An antibody Fv against a thioredoxin-like protein

A cysteine sits in a loop just ahead of a helix, the first of the closely spaced pair that marks the thioredoxin family. Around it lies the site we are looking at, on a thioredoxin-like protein from the frog group Hyloidea.

Here is the target, which may be one domain of the full protein: MAIEHIQDKASMERCIQEAGGKLVVISFISPTCRYCRMLMTYLENLNQEMRGVIFRKVDINASPDLMDEYNIHSVPYTYLVKNGQLQNQVKGADEESLINRIMELKD

And here is the starting antibody Fv: VH: EVKLEESGGGLVQPGGSMKLSCAASGFDFDGAGMDWVRQSPEKGLEWVAEIPDKNYGYATNYAESVKGRFTISRDDSRSVVYLQMNNLKPEDTGIYYCTGWDSFYWGQGTTLTVSS VL: DIVLTQSPASLAVSLGQRATISCRASESVIDRDIDVLNWFQQKAGQPPKFLIYAASKLASGVPARFSGSGSGTDFSLIIHPVEEDDTAVYFCQQSLKVPYTFGGGTKLEIK

Predicted starting complex, target first:
């Protein structure tokens, strides 16, 4: 199943609320950006392998209110959320940092 | 509010040089890739050069028509991107736009005229 | 280089009618499942404005009467219903690979 797109604040809140203790990995992207496309390819593979982790994406061009709320000033940018709390964040297409943080947080 | 303000255009003879500047404000310049795009009646819109932010290295890219003659650079402390243009040709004439964040932001442009 | 060919070069459309602008790429602009093709609107005396990205997705603040379709090599920008404010030149762009390229533009006039 492909990584689902979060379109607005209500959908973001619902995703985080309904995660049931699972780690939520939220990547802010522009879908035509080269580095975003590279990162999303990597995350789609992780999504298929790690069924206990919830992966989501936000297209900042379609959701400027989410960009503002999460104070996004560059893409790609990834937030790691567990039990409604921000646990970590990764700037850029830094796959090594991202997998390390996911493995620390997923249980 | 995001602003991109180009400057440095003007009239120059073939073979001459010119340096364009683009001052940026209102966004995380350090985290944004920057480009130059030019526009002329004869060729329309033409991408010229890109410079990614420092997090993705310094792998600049150029249109073939300007390789070896143009150099894109940036000064993150001043939030400015530059285009050094050497050995200018009449076909380089046009409006030069500074763009940022995957062309989501555009300046108003500065005009370069290369003419005898 | 990926060549983008737009047609028609100019188009005159009555207020309230449909405008259709075509963009054909010399080779596919797909990266995985994303068509890396954008549309820009340029009004007289202004820089281009981001209108549509990924072939069919509207940028924030763009009215729903704009839509994009197509995949691979053949793309369309559709404006329906056309309004007076839509007088502009429209450009497609591929940003899949360097050199990024633009179509030649289509001038839309309201008659």

Numbering runs sequentially along each chain. Every structure and every effect on binding here is computed, and none is measured.

At the start, heavy-chain D102 rests against that cysteine, target C33, while heavy-chain W101 lies against target I60, M67 and H73 through V75. The light chain meets target P31, T32 and R37. Each variant is built on the running best and compared with it.

We begin with two heavy-chain mutations, G31F in CDR-H1 and F104I in CDR-H3. The glycine grazes target S74, and the phenylalanine lies against target N61. Together they give a predicted gain, and both are kept. F31 now leans on target K91, while I104 only brushes target S30 and N61. A ring against lysine's hydrocarbon stem is plausible chemistry, but we cannot divide the credit.

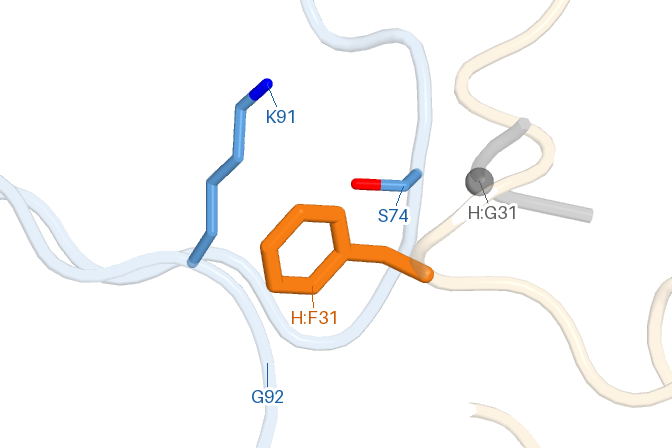
Heavy-chain G31F near target S74, K91 and G92, with the old side chain gray, the new one orange and target residues blue. Throughout, dashed lines are the polar contacts of just the one model drawn; the discussion ignores those that don't recur across predictions.

Next, heavy-chain I104L replaces that lightly touching isoleucine with its isomer. The result is a predicted loss. Leucine grazes only target N61. Branching near the backbone may suit this spot, though such faint contacts explain little.

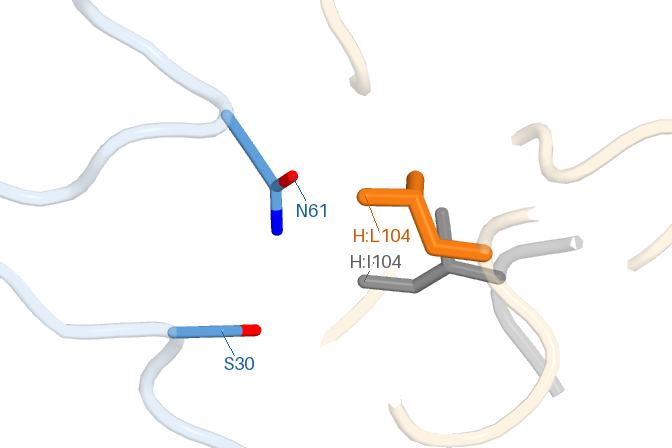
Heavy-chain I104L near target S30 and N61.

Light-chain V36Q changes a CDR-L1 valine nestled against target T32 and R37. The predicted loss is large. Glutamine hydrogen-bonds to target R37 and the backbone of P31, but light-chain D31 stops packing against R37. New hydrogen bonds apparently cannot make up for a compact, nonpolar fit.

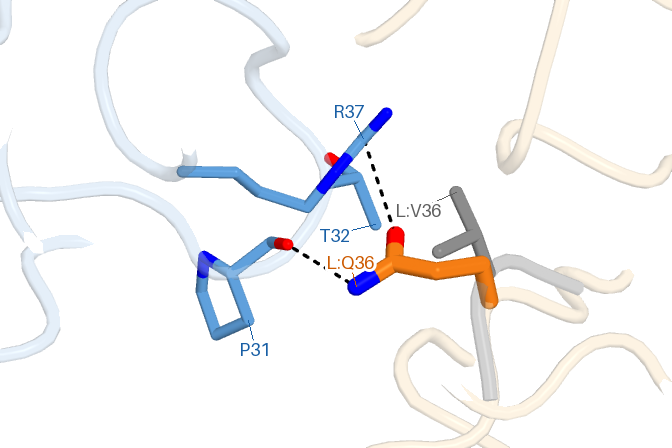
Light-chain V36Q with target P31, T32 and R37.

Light-chain Y53L alters a framework tyrosine that lies against target P31, D59 and N61 and hydrogen-bonds to D59. This brings a large predicted loss. Leucine touches target P31, T32 and N61 but has no hydroxyl for D59, and heavy-chain W101 loses target I60. Light-chain K57 picks up a salt bridge to D59, which seems a poor substitute.

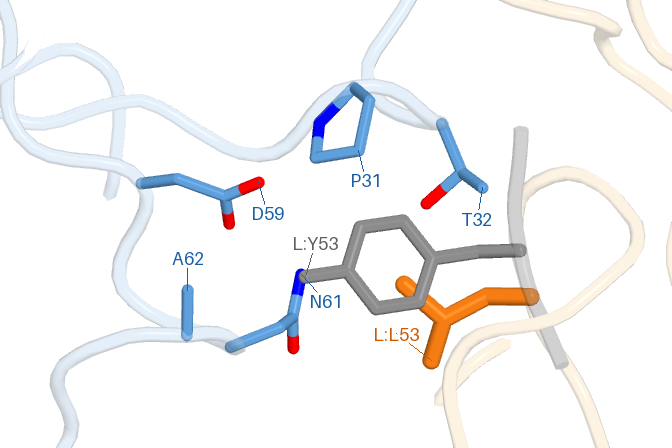
Light-chain Y53L with target P31, T32, D59, N61 and A62.

Heavy-chain F31D puts an acid in place of the ring on target K91. We get a large predicted loss. The complex can no longer be modelled with confidence, so there are no contacts to read. Perhaps this position needs nonpolar surface more than an opposite charge.

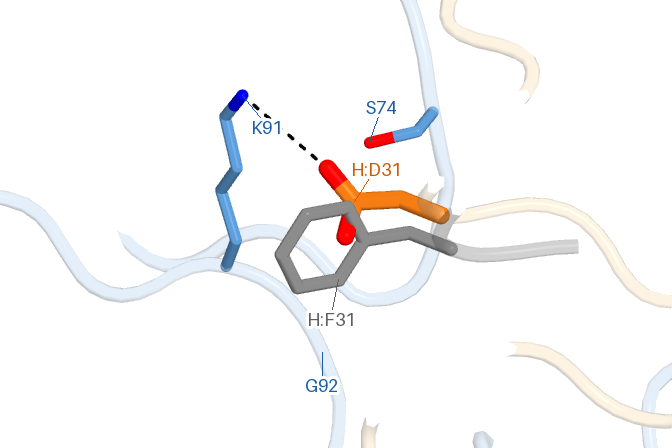
Heavy-chain F31D near target S74, K91 and G92.

In CDR-H2, heavy-chain Y56Q replaces a tyrosine lying against target Y35 and A93. It yields a predicted gain and joins the running best. Glutamine keeps Y35 and gives up A93. A slimmer, flexible side chain may sit more easily beside the target's ring.

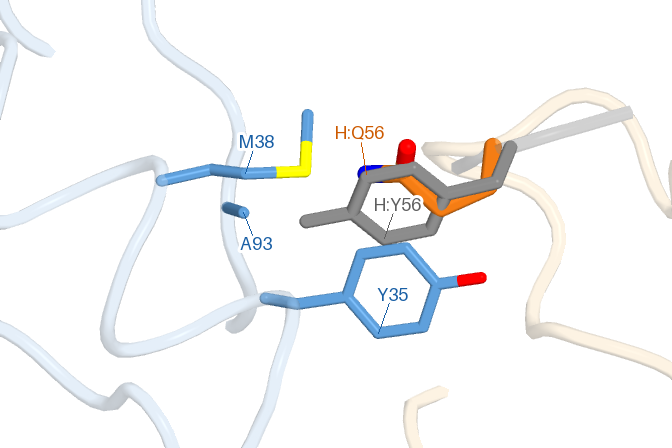
Heavy-chain Y56Q with target Y35, M38 and A93.

Now take heavy-chain F27T with light-chain D35L, both in first CDR loops. The old residues just graze target H73 and T32, respectively. The pair comes out as a predicted loss. T27 hydrogen-bonds to the H73 backbone, L35 makes no lasting contact, and light-chain V36 loses target T32. Either mutation could be responsible.

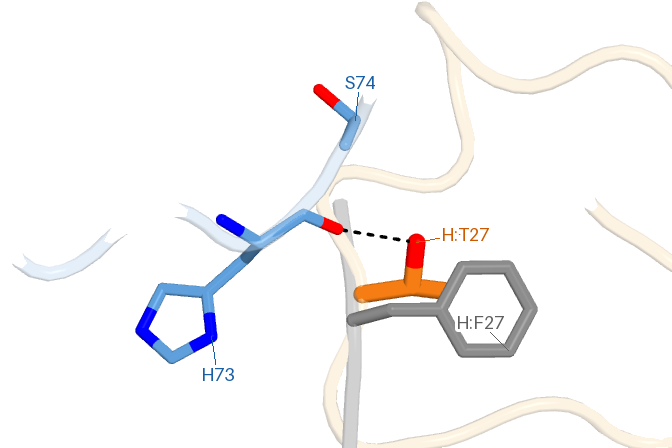
Heavy-chain F27T beside target H73 and S74.

Heavy-chain D28Q changes a CDR-H1 aspartate that packs against target H73, shares a backbone hydrogen bond with it, and forms a salt bridge with target K91. A large predicted loss follows. Glutamine retains only the packing. Removing the charge costs the salt bridge, which may also have held the backbones in register.

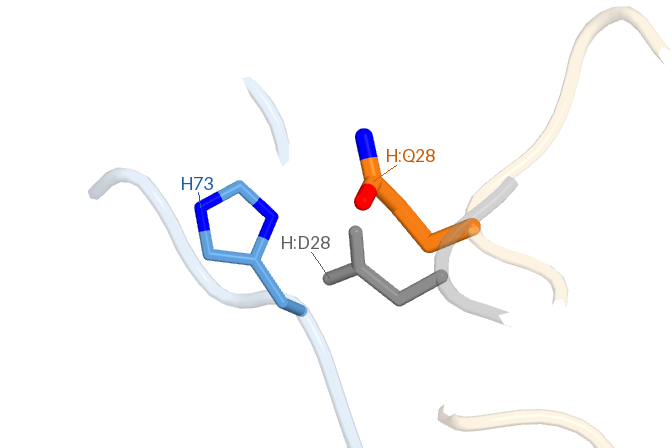
Heavy-chain D28Q beside target H73, with the old binder laid onto the new pose.

The next variant combines heavy-chain Q56W with light-chain N38Y in CDR-L1. The glutamine rests on target Y35, and the asparagine skims target T32. We see a predicted loss. W56 spreads over target Y35, M38 and A93, and Y38 hydrogen-bonds to T32. However, heavy-chain N55 and light-chain L96 lose their hydrogen bonds to the target. Added bulk may displace neighbors, though neither ring can be blamed alone.

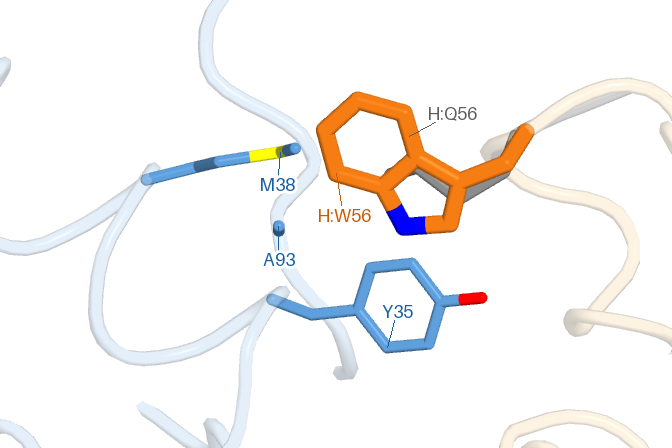
Heavy-chain Q56W with target Y35, M38 and A93.

Light-chain R32H swaps a CDR-L1 arginine that hydrogen-bonds to target T41, on the helix. This one is a predicted loss. Histidine hardly reaches T41, and the same N55 and L96 hydrogen bonds disappear. Arginine's length probably matters here.

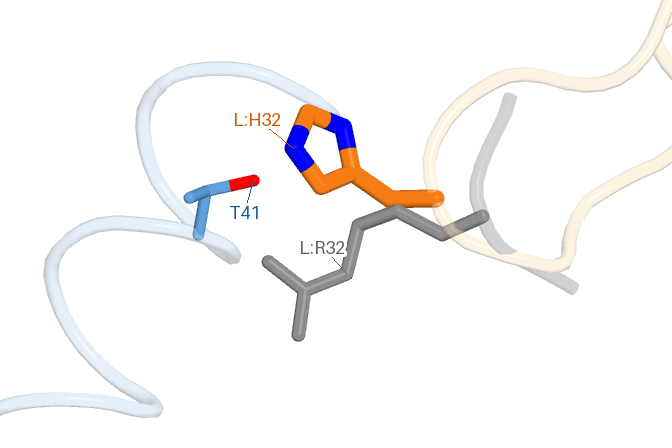
Light-chain R32H near target T41.

Heavy-chain E50R reverses the charge of a CDR-H2 glutamate that forms a salt bridge with target R34. The predicted loss is a large one. The new arginine finds no stable partner, the antibody shifts, and heavy-chain P52 and D102 leave target Y35 and C33. Repulsion between the arginines is the likely cause.

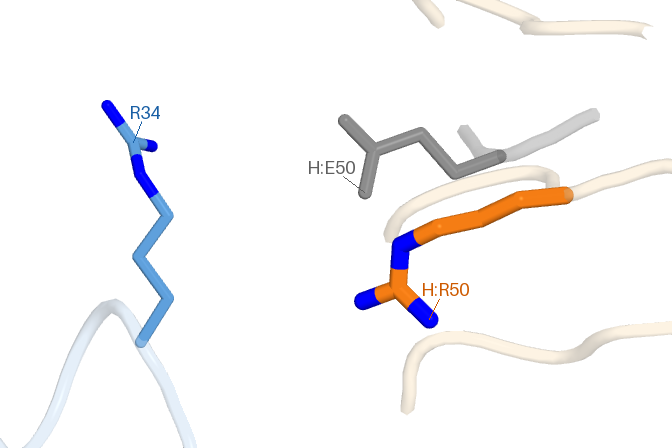
Heavy-chain E50R and target R34.

Heavy-chain F27W enlarges the ring that grazes target H73. Predicted binding is essentially unchanged, and the phenylalanine stays. Tryptophan also just grazes H73, and a new backbone hydrogen bond from heavy-chain G26 to H73 brings no evident benefit.

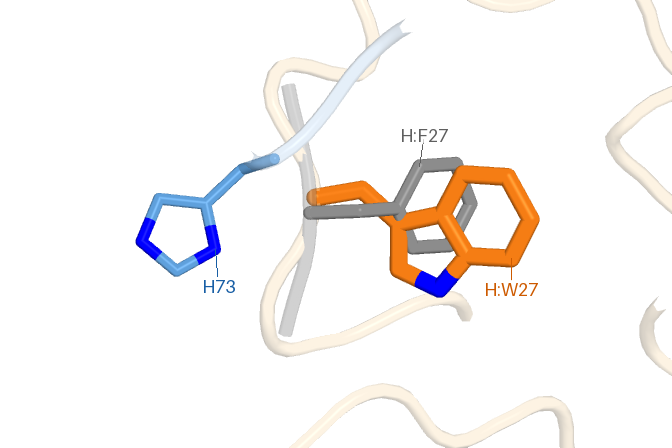
Heavy-chain F27W near target H73.

Heavy-chain D28T returns to the aspartate that holds target H73 and K91. It produces a large predicted loss, with no trustworthy model of the complex. Since the long glutamine and the short threonine are both neutral, the missing charge is the simplest explanation.

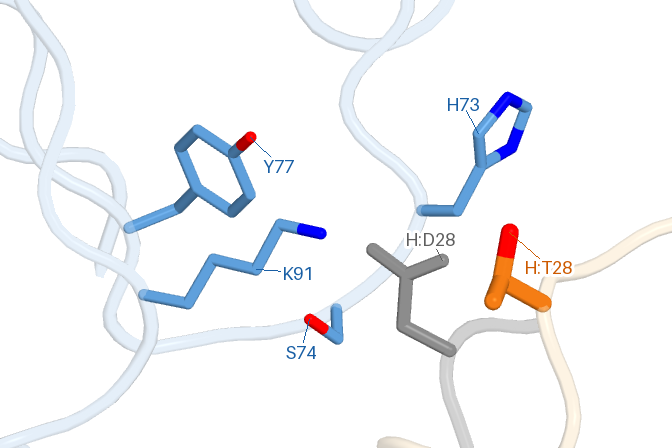
Heavy-chain D28T near target H73, S74, Y77 and K91.

Light-chain D35H replaces the aspartate that skims target T32. There is no clear predicted gain or loss, so we keep the aspartate. Histidine touches T32 just as faintly, suggesting that this position contributes little directly.

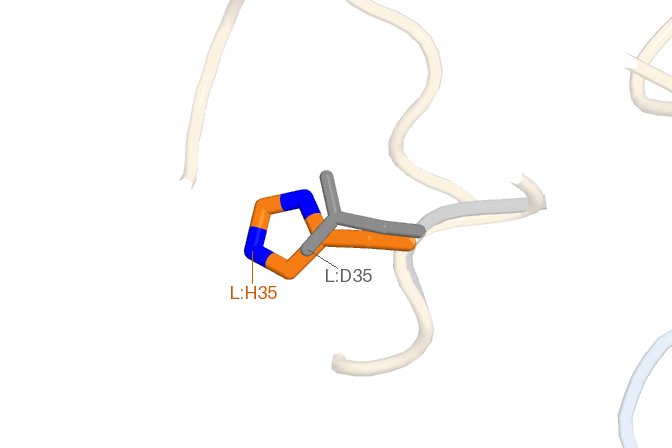
Light-chain D35H, with no target residue close enough to be drawn.

Heavy-chain N55L changes a CDR-H2 asparagine that hydrogen-bonds to the backbone of target K91. Here we have a predicted gain, and it carries forward. Leucine gives up that bond and settles against target G92 and D94. Glycine leaves the backbone exposed, and covering it may be worth more than a hydrogen bond that competes with water.

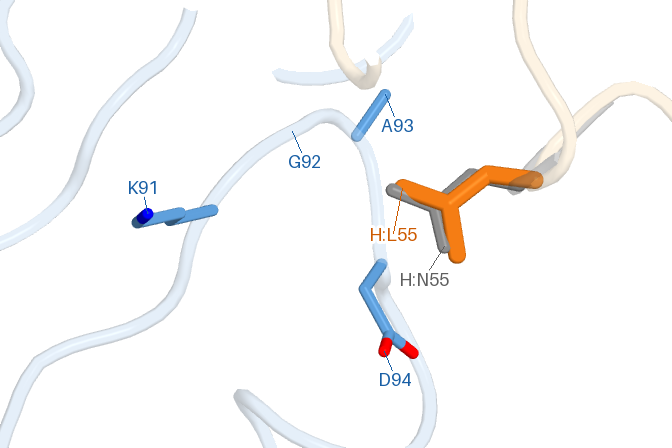
Heavy-chain N55L with target K91, G92, A93 and D94.

Heavy-chain G33L adds a side chain where a CDR-H1 glycine has no lasting target contact. The outcome is a predicted gain, also kept. Leucine meets target Y35, probably filling empty space beside the ring.

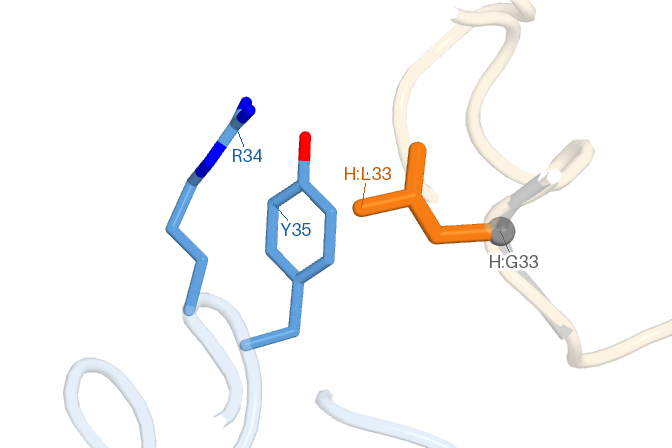
Heavy-chain G33L with target R34 and Y35.

Light-chain N38Q and Y53L come together. The asparagine skims target T32, and the tyrosine holds target P31, D59 and N61. They give a predicted loss. Q38 packs against T32, while L53 again lacks the bond to D59, a likely contributor. The setback is smaller than with Y53L alone, but the running best has changed too, so we cannot credit Q38.

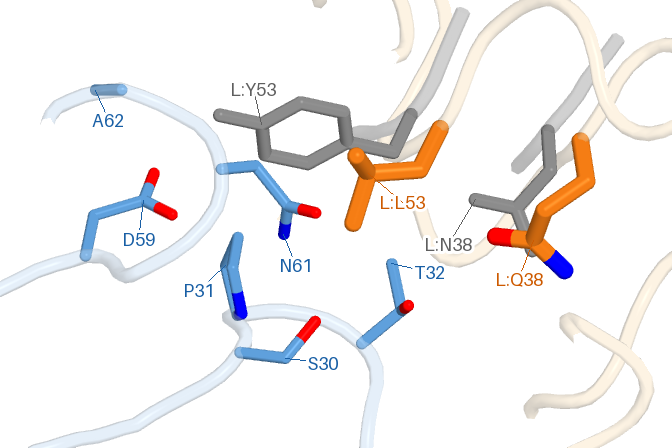
Light-chain Y53L and N38Q with target S30, P31, T32, D59, N61 and A62.

Light-chain A59K lengthens a CDR-L2 alanine that has no persistent contact with the target. The prediction hardly moves, and the alanine remains. Lysine brushes target N61, and light-chain S60 picks up target N61 and P64. These contacts seem too peripheral to matter.

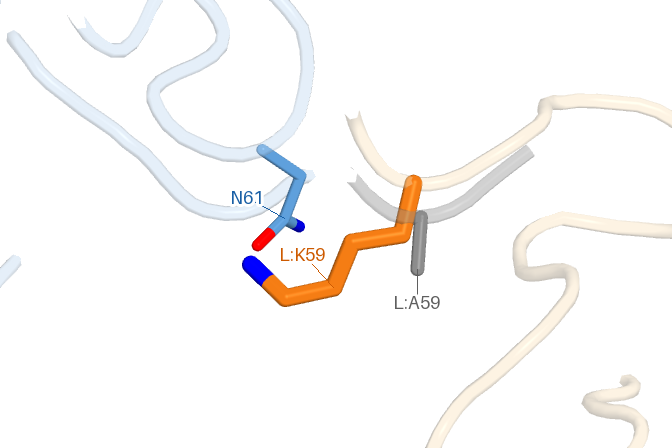
Light-chain A59K near target N61.

The best design overall carries heavy-chain G31F, G33L, N55L, Y56Q and F104I, with the light chain unchanged. It shows a large predicted gain over the start, and its interface is modelled with confidence.

Here is its sequence: VH: EVKLEESGGGLVQPGGSMKLSCAASGFDFDFALMDWVRQSPEKGLEWVAEIPDKLQGYATNYAESVKGRFTISRDDSRSVVYLQMNNLKPEDTGIYYCTGWDSIYWGQGTTLTVSS VL: DIVLTQSPASLAVSLGQRATISCRASESVIDRDIDVLNWFQQKAGQPPKFLIYAASKLASGVPARFSGSGSGTDFSLIIHPVEEDDTAVYFCQQSLKVPYTFGGGTKLEIK

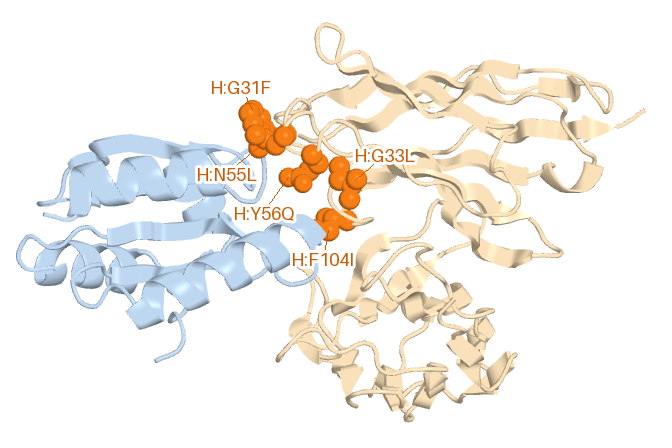
The whole final complex, with the target pale blue, the binder pale orange and side chains that differ from the start as orange spheres.

So what does this target want? The predictions favor acids facing its basic residues: heavy-chain D28 for target K91 and heavy-chain E50 for target R34. Light-chain D31 pairs similarly with target R37, although it, like heavy-chain W101 and D102, is never varied. On the light chain, the predictions favor a compact nonpolar residue at 36, a tyrosine at 53 to reach target D59, and a long hydrogen-bond donor at 32 for target T41.

Around target Y35 and the stretch from K91 to D94, they favor fitted heavy-chain packing: leucines at 33 and 55, glutamine over tyrosine at 56, and phenylalanine over aspartate at 31. At heavy-chain 104, isoleucine is preferred to leucine. They argue against neutralizing heavy-chain D28, reversing the charge of heavy-chain E50, or trading a close fit for extra hydrogen bonds, and they offer little reward for extra contacts at the rim.